Mutating a minibinder against a SnoaL-like domain protein

The target is a SnoaL-like domain protein from Bacteroidota.

Target sequence: MLKIQKNNTPKKESITINNQNTMDLTKISNPTVKNAIEALQANDKNAWYAFFTDDVTFTDDGRTMNFKSFFDNAFNHKEKFLTIDQVDNDGKNITGNFYAGQWGTFKVFFNFHQQADGKFNRLDIGQAR

Starting binder sequence: NVVSEEQAEDIFRRYRELEEQGESGWSYVRFKVFVRNYFRERGLQPPSDEEIEELWRLYLASQ

The predicted pose of the binder on its target:
């Protein structure tokens, strides 16, 4: 017998969110990406912005968005990774659980695009599967 | 079957207006909340998460 009535929120325990350091940034093999993520985790927006070109392009779930507007808001809400679960593309594609402020915690990707001088000229983020 | 063509067009139009207002935040989770509220406000059962994902794909394709 199939039960169709199960779209209730799965039982979920309240967990205390560790706020500072994920402790598992060692998976990030690209040193510039690692340093950028450290700035994000430290809620240091000036350090974060310094890793990007002035004309950086940015997408959120496939939508072009204003980079500074998104991250000024993210830093105000102390959004950050809680885990780093997967690293691909020579350390430039990061997946993990992410605290997104009022939207809660969910799995996301951050895909960095690095130019020859090491700065990022594009960042694509979104909800991961 | 759950979301008619007219509902989808109305949803996309209204959501696009919200995006034009420039609110920052995670796009898909915002869309999902919007769709669920759209149905709830009209006394209808919201679509499943799978159906909302399909609406999202259609929305992106309509840009």
């Amino acid at each position: 017998m199939l039960k169709i009535q199960k779209n209730n929120t799965p039982k979920k325990e309240s967990i205390t969110i560790n706020n500072q350091n994920t402790m598992d940034l060692t998976k990030i093999s690209n040193p510039t990406v690692k340093n950028a993520i450290e700035a994000l985790q430290a809620n240091d927006k000036n350090a974060w912005y310094a890793f990007f070109t002035d004309d950086v392009t940015f997408t959120d779930d496939g939508r072009t968005m204003n980079f500074k507007s998104f991250f000024d808001n993210a830093f105000n809400h102390k959004e950050k990774f809680l885990t780093i679960d997967q690293v691909d593309n020579d350390g430039k594609n990061i997946t993990g659980n992410f605290y997104a402020g009022q939207w809660g915690t969910f799995k996301v990707f951050f895909n960095f695009h690095q130019q020859a001088d090491g700065k990022f000229n594009r960042l694509d983020i979104g909800q991961a599967r | 079957n759950v979301v008619s063509e007219e509902q989808a067009e109305d949803i996309f139009r209204r959501y696009r207006e919200l995006e034009e207002q420039g609110e920052s935040g995670w796009s898909y989770v915002r869309f999902k909340v919007f769709v669920r509220n759209y149905f709830r406000e009209r006394g209808l059962q919201p679509p499943s998460d799978e159906e909302i994902e399909e609406l999202w794909r259609l929305y992106l394709a309509s840009q």

All structures and binding effects described here come from computation, not from measurement.

Trial 1. With the starting binder as the baseline, what follows from mutating Glu19 to Leu in its first helix and Gln63 to Arg at its C-terminus?

Result: The pair is predicted to weaken binding, and the baseline stays. Glu19 forms a salt bridge with the target's Arg63, which leucine cannot do, while the binder's Gln63 has no lasting contact. The lost charge pair is a plausible cause, but the variant cannot be placed reliably and neither mutation is tested alone.

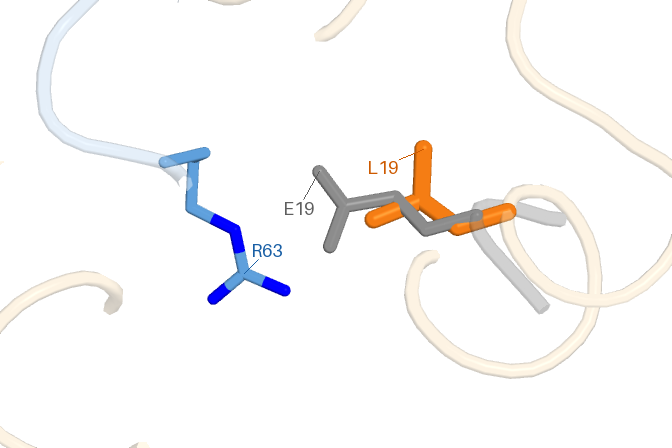
Glu19 to Leu near the target's Arg63, overlaid on the earlier pose, with the old side chain gray, the new one orange and target residues blue. Dashes in these pictures mark polar contacts in a single prediction; the description keeps to bonds found in a majority of the models.

Trial 2. Gly25 lies in the loop before the binder's second helix. How does Gly25 to Lys fare?

Result: Predicted affinity falls, so the mutation is dropped. The glycine only grazes the target's Asp60, Met65, Phe70 and Trp103. The lysine variant has no dependable pose, leaving the reason unclear.

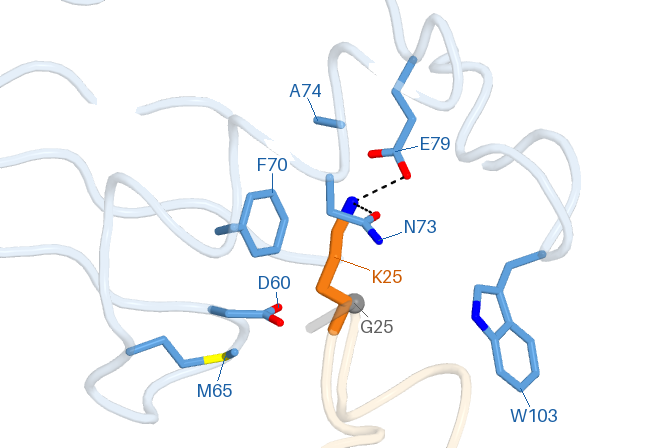
Gly25 to Lys, with the target's Asp60, Met65, Phe70, Asn73, Glu79 and Trp103.

Trial 3. What happens when the binder takes Glu23 to Val and Trp26 to Gln in that loop, plus Trp56 to Tyr in its third helix?

Result: The combination is predicted to diminish binding greatly and is discarded. In the baseline, Trp26 nestles among the target's Phe70, Phe98, Ala100, Phe106, Val108, Ile125 and Gly126 and hydrogen-bonds to Glu79. Trp56 rests against the target's Asp61, and Glu23 brushes Met65. A smaller, polar glutamine would fill that hydrophobic pocket poorly, making it the leading suspect, though the variant's pose is uncertain and the mutations are not separated.

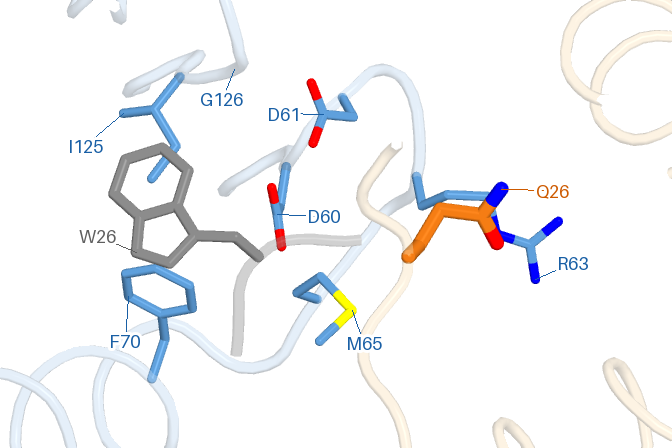
Trp26 to Gln, overlaid on the earlier pose, near target residues including Phe70, Ile125 and Gly126.

Trial 4. What is the effect of Ser27 to Gly with Val33 to Glu, both in the binder's second helix?

Result: The variant outperforms in silico and becomes the baseline. Position 27 gives up its side-chain hydrogen bond to the target's Asp60, but its backbone now bonds to both Asp60 and Asp61. Val33 only skims the target's Trp103, and Glu33 makes no stable contact. Glycine may let the backbone settle against the acidic pair, although either mutation could be responsible.

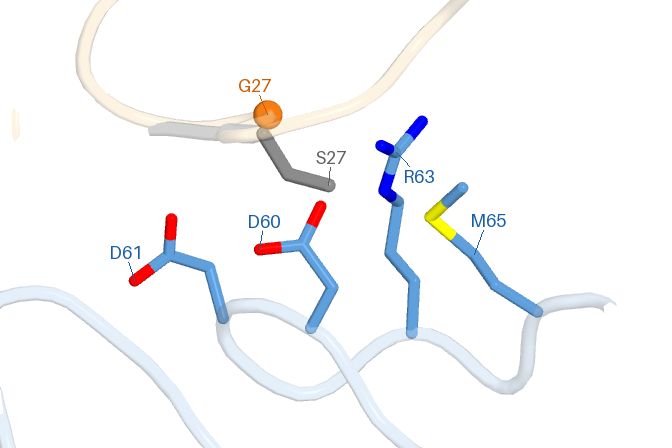
Ser27 to Gly, with the target's Asp60, Asp61, Arg63 and Met65.

Trial 5. How does this baseline respond to Gly25 to Arg in the binder's loop?

Result: Predicted affinity rises, and Arg25 is kept. Where glycine made only glancing contacts, arginine lies along Phe70 and Asn73 of a target helix and forms a salt bridge with Glu79. These gains apparently outweigh the loss of the bond from Gly27 to the target's Asp61 and of Val29's contact with its Trp103. Since lysine underperformed in silico, charge alone may be insufficient and arginine's flat guanidinium group may matter, though lysine was tried on a different baseline.

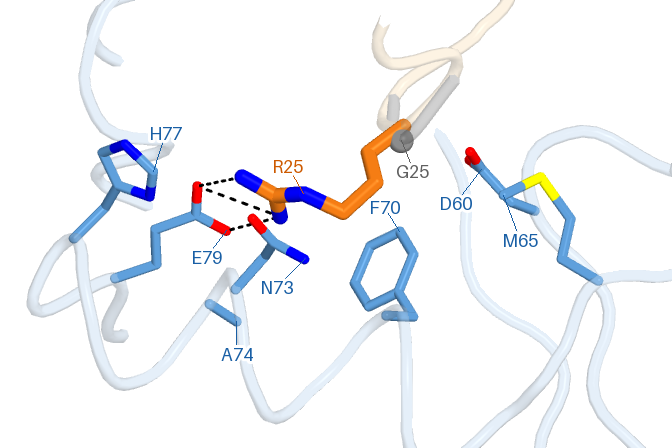
Gly25 to Arg, with target residues including Phe70, Asn73 and Glu79.

Trial 6. What does Tyr28 to Leu do in the binder's second helix?

Result: It is predicted to strengthen binding and is carried forward. Leucine keeps the backbone hydrogen bond and packing with the target's Asp61 but no longer reaches Gln127. The binder's Lys32 now hydrogen-bonds to Gln127, and Gly27 regains its bond to Asp61. A more compact side chain may leave its neighbours room to engage.

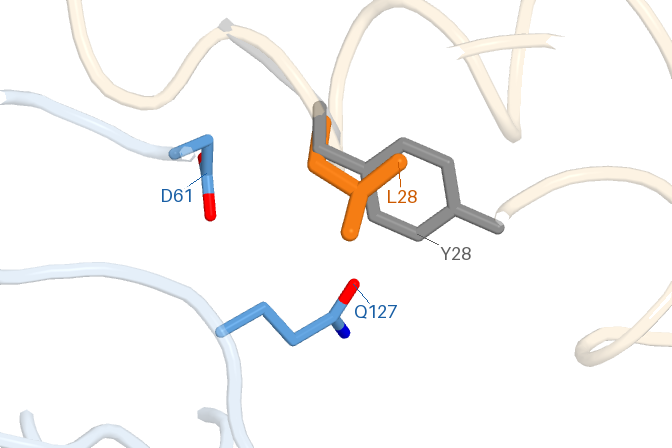
Tyr28 to Leu, with the target's Asp61 and Gln127.

Trial 7. In the binder's third helix, how do Trp56 to Asn and Leu60 to Asp perform together?

Result: They underperform in silico and are set aside. Trp56 leans on the target's Asp61 and Arg63 and hydrogen-bonds to the Asp61 backbone, whereas asparagine scarcely reaches Arg63. Position 60 trades packing against the target's Gly62 and Arg63 for a salt bridge with Arg63, and Gly27 loses its bond to the target's Asp60. The new charge pair seems unable to repay the loss of broad side-chain contact.

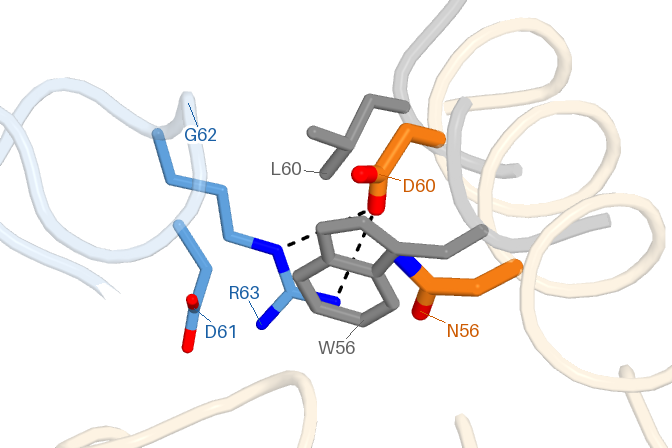
Leu60 to Asp and Trp56 to Asn, with the target's Asp61, Gly62 and Arg63.

Trial 8. What comes of Ala61 to Glu, near the end of the same binder helix?

Result: Predicted affinity is essentially unchanged, and the baseline keeps alanine. Neither residue holds a contact with the target, so the added charge presumably has no partner to attract or repel.

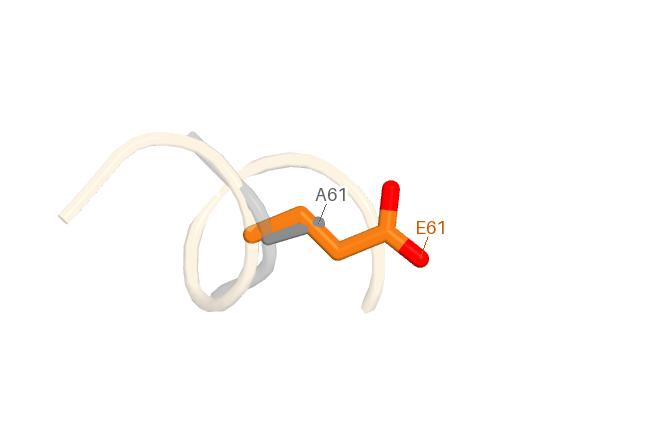
Ala61 to Glu, with no target residue close enough to be drawn.

Trial 9. What if the binder's second helix takes Leu28 to Arg?

Result: The mutation is predicted to diminish binding, so leucine remains. Arginine preserves the contacts with the target's Asp61 and reaches Gln127, but forms no salt bridge. Elsewhere, Trp26 loses the target's Trp103, Trp56 its bond to the Asp61 backbone, and Leu60 its contact with Gly62. Both tyrosine and arginine reach Gln127 and trail leucine, suggesting that extra length here disturbs the surrounding fit.

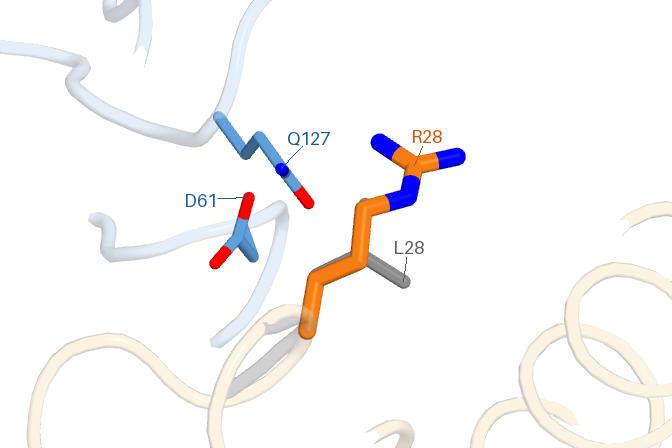
Leu28 to Arg, with the target's Asp61 and Gln127.

Trial 10. Back in the binder's loop, what is the effect of Arg25 to Ile?

Result: Predicted affinity falls, and arginine stays. Isoleucine still meets the target's Phe70 but loses Asn73 and the salt bridge with Glu79. A short, branched hydrocarbon appears to do only part of arginine's job.

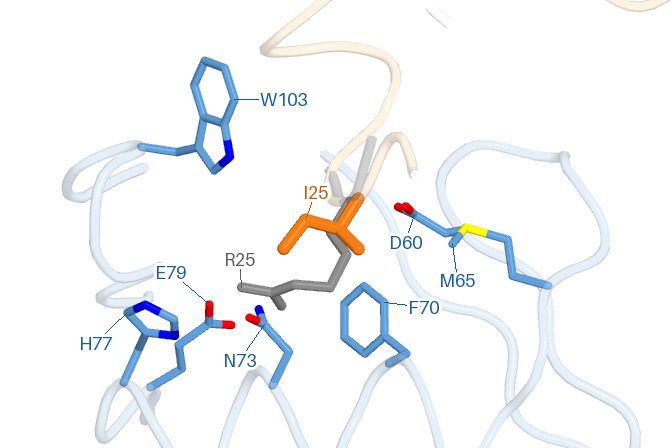
Arg25 to Ile, with target residues including Phe70, Asn73 and Glu79.

Trial 11. How does the binder fare with Asn1 to Gln at its N-terminus, Arg14 to Glu in its first helix and Ser24 to Val in the loop?

Result: The set is predicted to boost binding and becomes the baseline. Positions 1 and 14 have no persistent target contact before or after. Ser24 only brushes the target, while Val24 makes a backbone hydrogen bond to its Arg63. The binder's Glu23 also gains packing with Met65 and a hydrogen bond to Ser69, and Glu33 now meets Trp103. Valine may steady the loop in a useful shape, but no mutation is isolated.

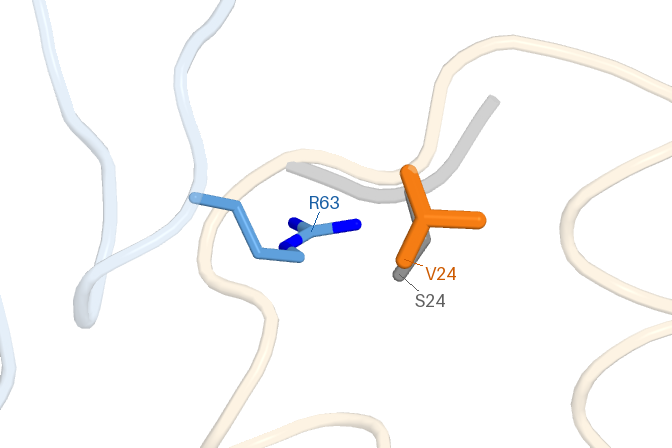
Ser24 to Val, with the target's Arg63.

Trial 12. What happens when Arg25 to Gly and Gly27 to Ser restore the starting residues at these binder positions?

Result: Predicted affinity falls sharply, and the baseline stands. Gly25 gives up the salt bridge with the target's Glu79 and firm contact with Phe70 and Asn73. Glu23 loses the target's Met65 and Ser69, and Trp26 loses Trp103. Serine's added hydrogen bond to the target's Asp60 evidently does not compensate, nor do new contacts from Glu19 to Arg63 and Val24 to Asn73.

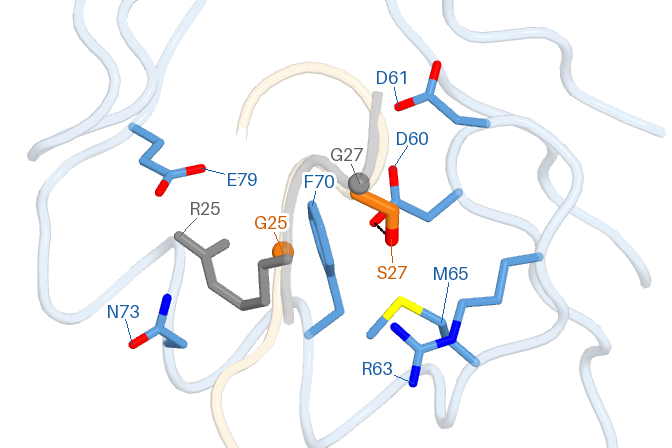
Arg25 to Gly and Gly27 to Ser, with target residues including Asp60, Phe70, Asn73 and Glu79.

Trial 13. How does Arg25 to His compare in the binder's loop?

Result: Histidine underperforms in silico and is not kept. Its ring touches the target's Met65 as well as Phe70 and Asn73, but the Glu79 salt bridge is gone. Being shorter and mostly uncharged, it probably cannot replace that interaction.

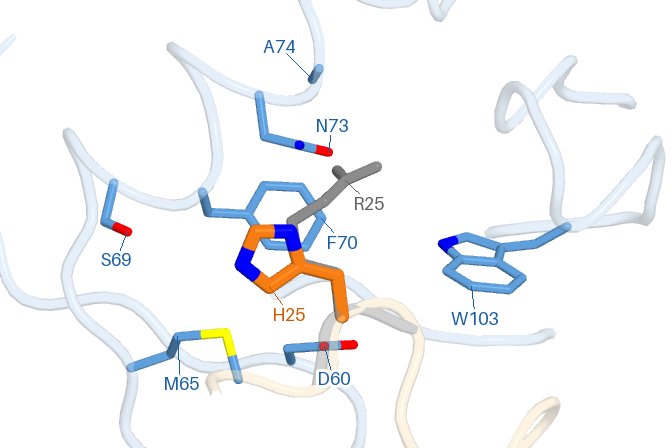
Arg25 to His, with target residues including Met65, Phe70 and Asn73.

Trial 14. What does Arg25 to Gly do to the binder on its own?

Result: It is predicted to weaken binding greatly, so Arg25 is retained. Glycine merely skims the target's Asp60, Met65 and Phe70, the Glu79 salt bridge disappears, and Glu23 loses its bond to the target's Ser69. Removing this side chain is thus enough to produce a large predicted drop like that of trial 12, leaving the share of Ser27 there unresolved.

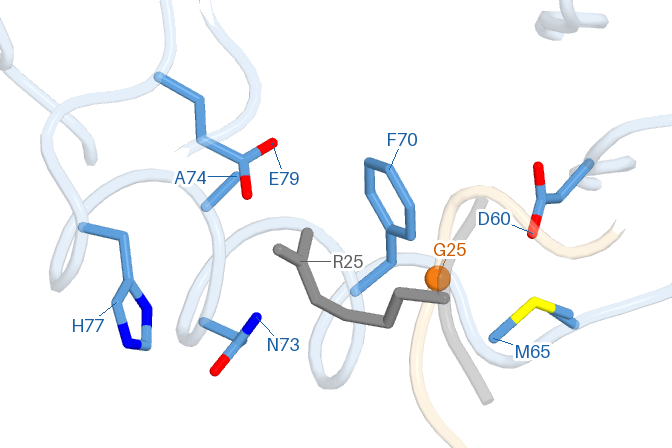
Arg25 to Gly, with target residues including Met65, Phe70, Asn73 and Glu79.

Trial 15. What is the outcome of Arg25 to Leu at the same binder position?

Result: Leucine is predicted to diminish binding, and the baseline is unchanged. It keeps contact with the target's Phe70 and Asn73 but cannot pair with Glu79, and the binder's Glu33 slips away from Trp103. Isoleucine, histidine and leucine all cost less than glycine, which suggests that packing and the salt bridge each contribute.

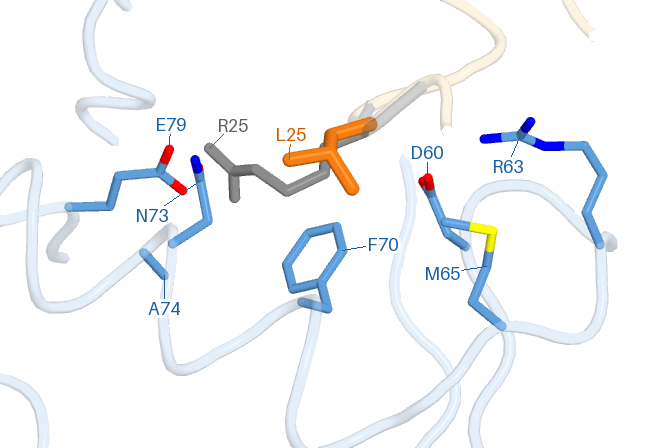
Arg25 to Leu, with target residues including Phe70, Asn73 and Glu79.

Trial 16. What follows from Val24 to Tyr in the binder's loop, Glu33 to Met in its second helix and Leu60 to Arg in its third?

Result: The variant underperforms in silico by a wide margin and is dropped. Tyr24 keeps the backbone bond to the target's Arg63 and adds contact with Met65, while Met33 loses Trp103. Arg60 retains contact with the target's Gly62 and Arg63 and gains a hydrogen bond to the Gly62 backbone. Repulsion between the two arginines is possible, but the contacts do not explain so large a drop or single out one mutation.

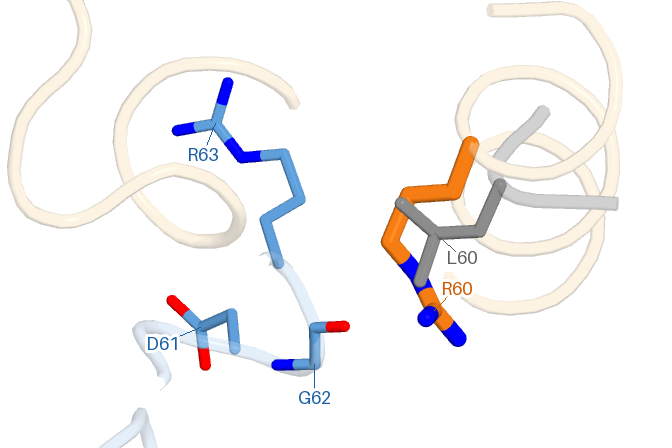
Leu60 to Arg, with the target's Asp61, Gly62 and Arg63.

The best design is the baseline from trial 11, whose predicted affinity is far above that of the start and whose modelled interface is confident. It carries Asn1 to Gln, Arg14 to Glu, Ser24 to Val, Gly25 to Arg, Ser27 to Gly, Tyr28 to Leu and Val33 to Glu.

Final binder sequence: QVVSEEQAEDIFREYRELEEQGEVRWGLVRFKEFVRNYFRERGLQPPSDEEIEELWRLYLASQ

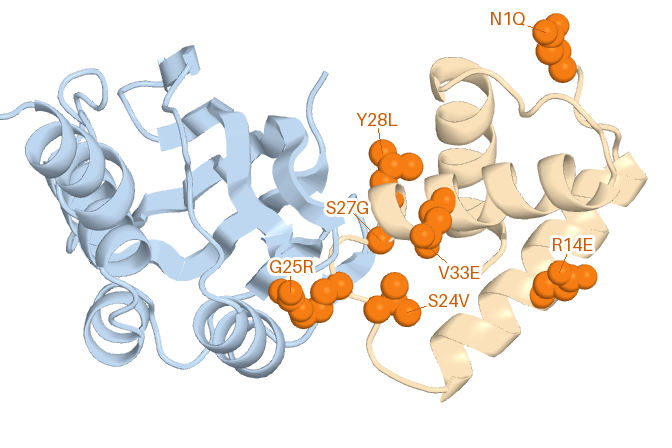
The whole final complex, with the target pale blue, the binder pale orange and the side chains that differ from the start as orange spheres.

For this target, the predictions favor a binder loop with tryptophan at 26, filling the hydrophobic pocket, and arginine at 25, lying along the target's Phe70 and Asn73. Both reach its Glu79. In the second helix they favor compact leucine at 28 against the target's Asp61, with Val29, Arg30 and Glu33 around its Trp103 and Lys32 bonding to Gln127. Val24 and Gly27 supply backbone hydrogen bonds to the target's Arg63 and Asp60, though each was adopted alongside other mutations. The binder's bulky Trp56 and Leu60 cover the target's Asp61 to Arg63 stretch, while Glu19 and Glu53 pair with its Arg63 and Arg129.

The predictions most clearly disfavor replacing Arg25, especially with glycine, and placing tyrosine or arginine at 28. On the weaker evidence of combined mutations, they also argue against removing the charge at 19, shrinking either tryptophan or putting a charged residue at 60.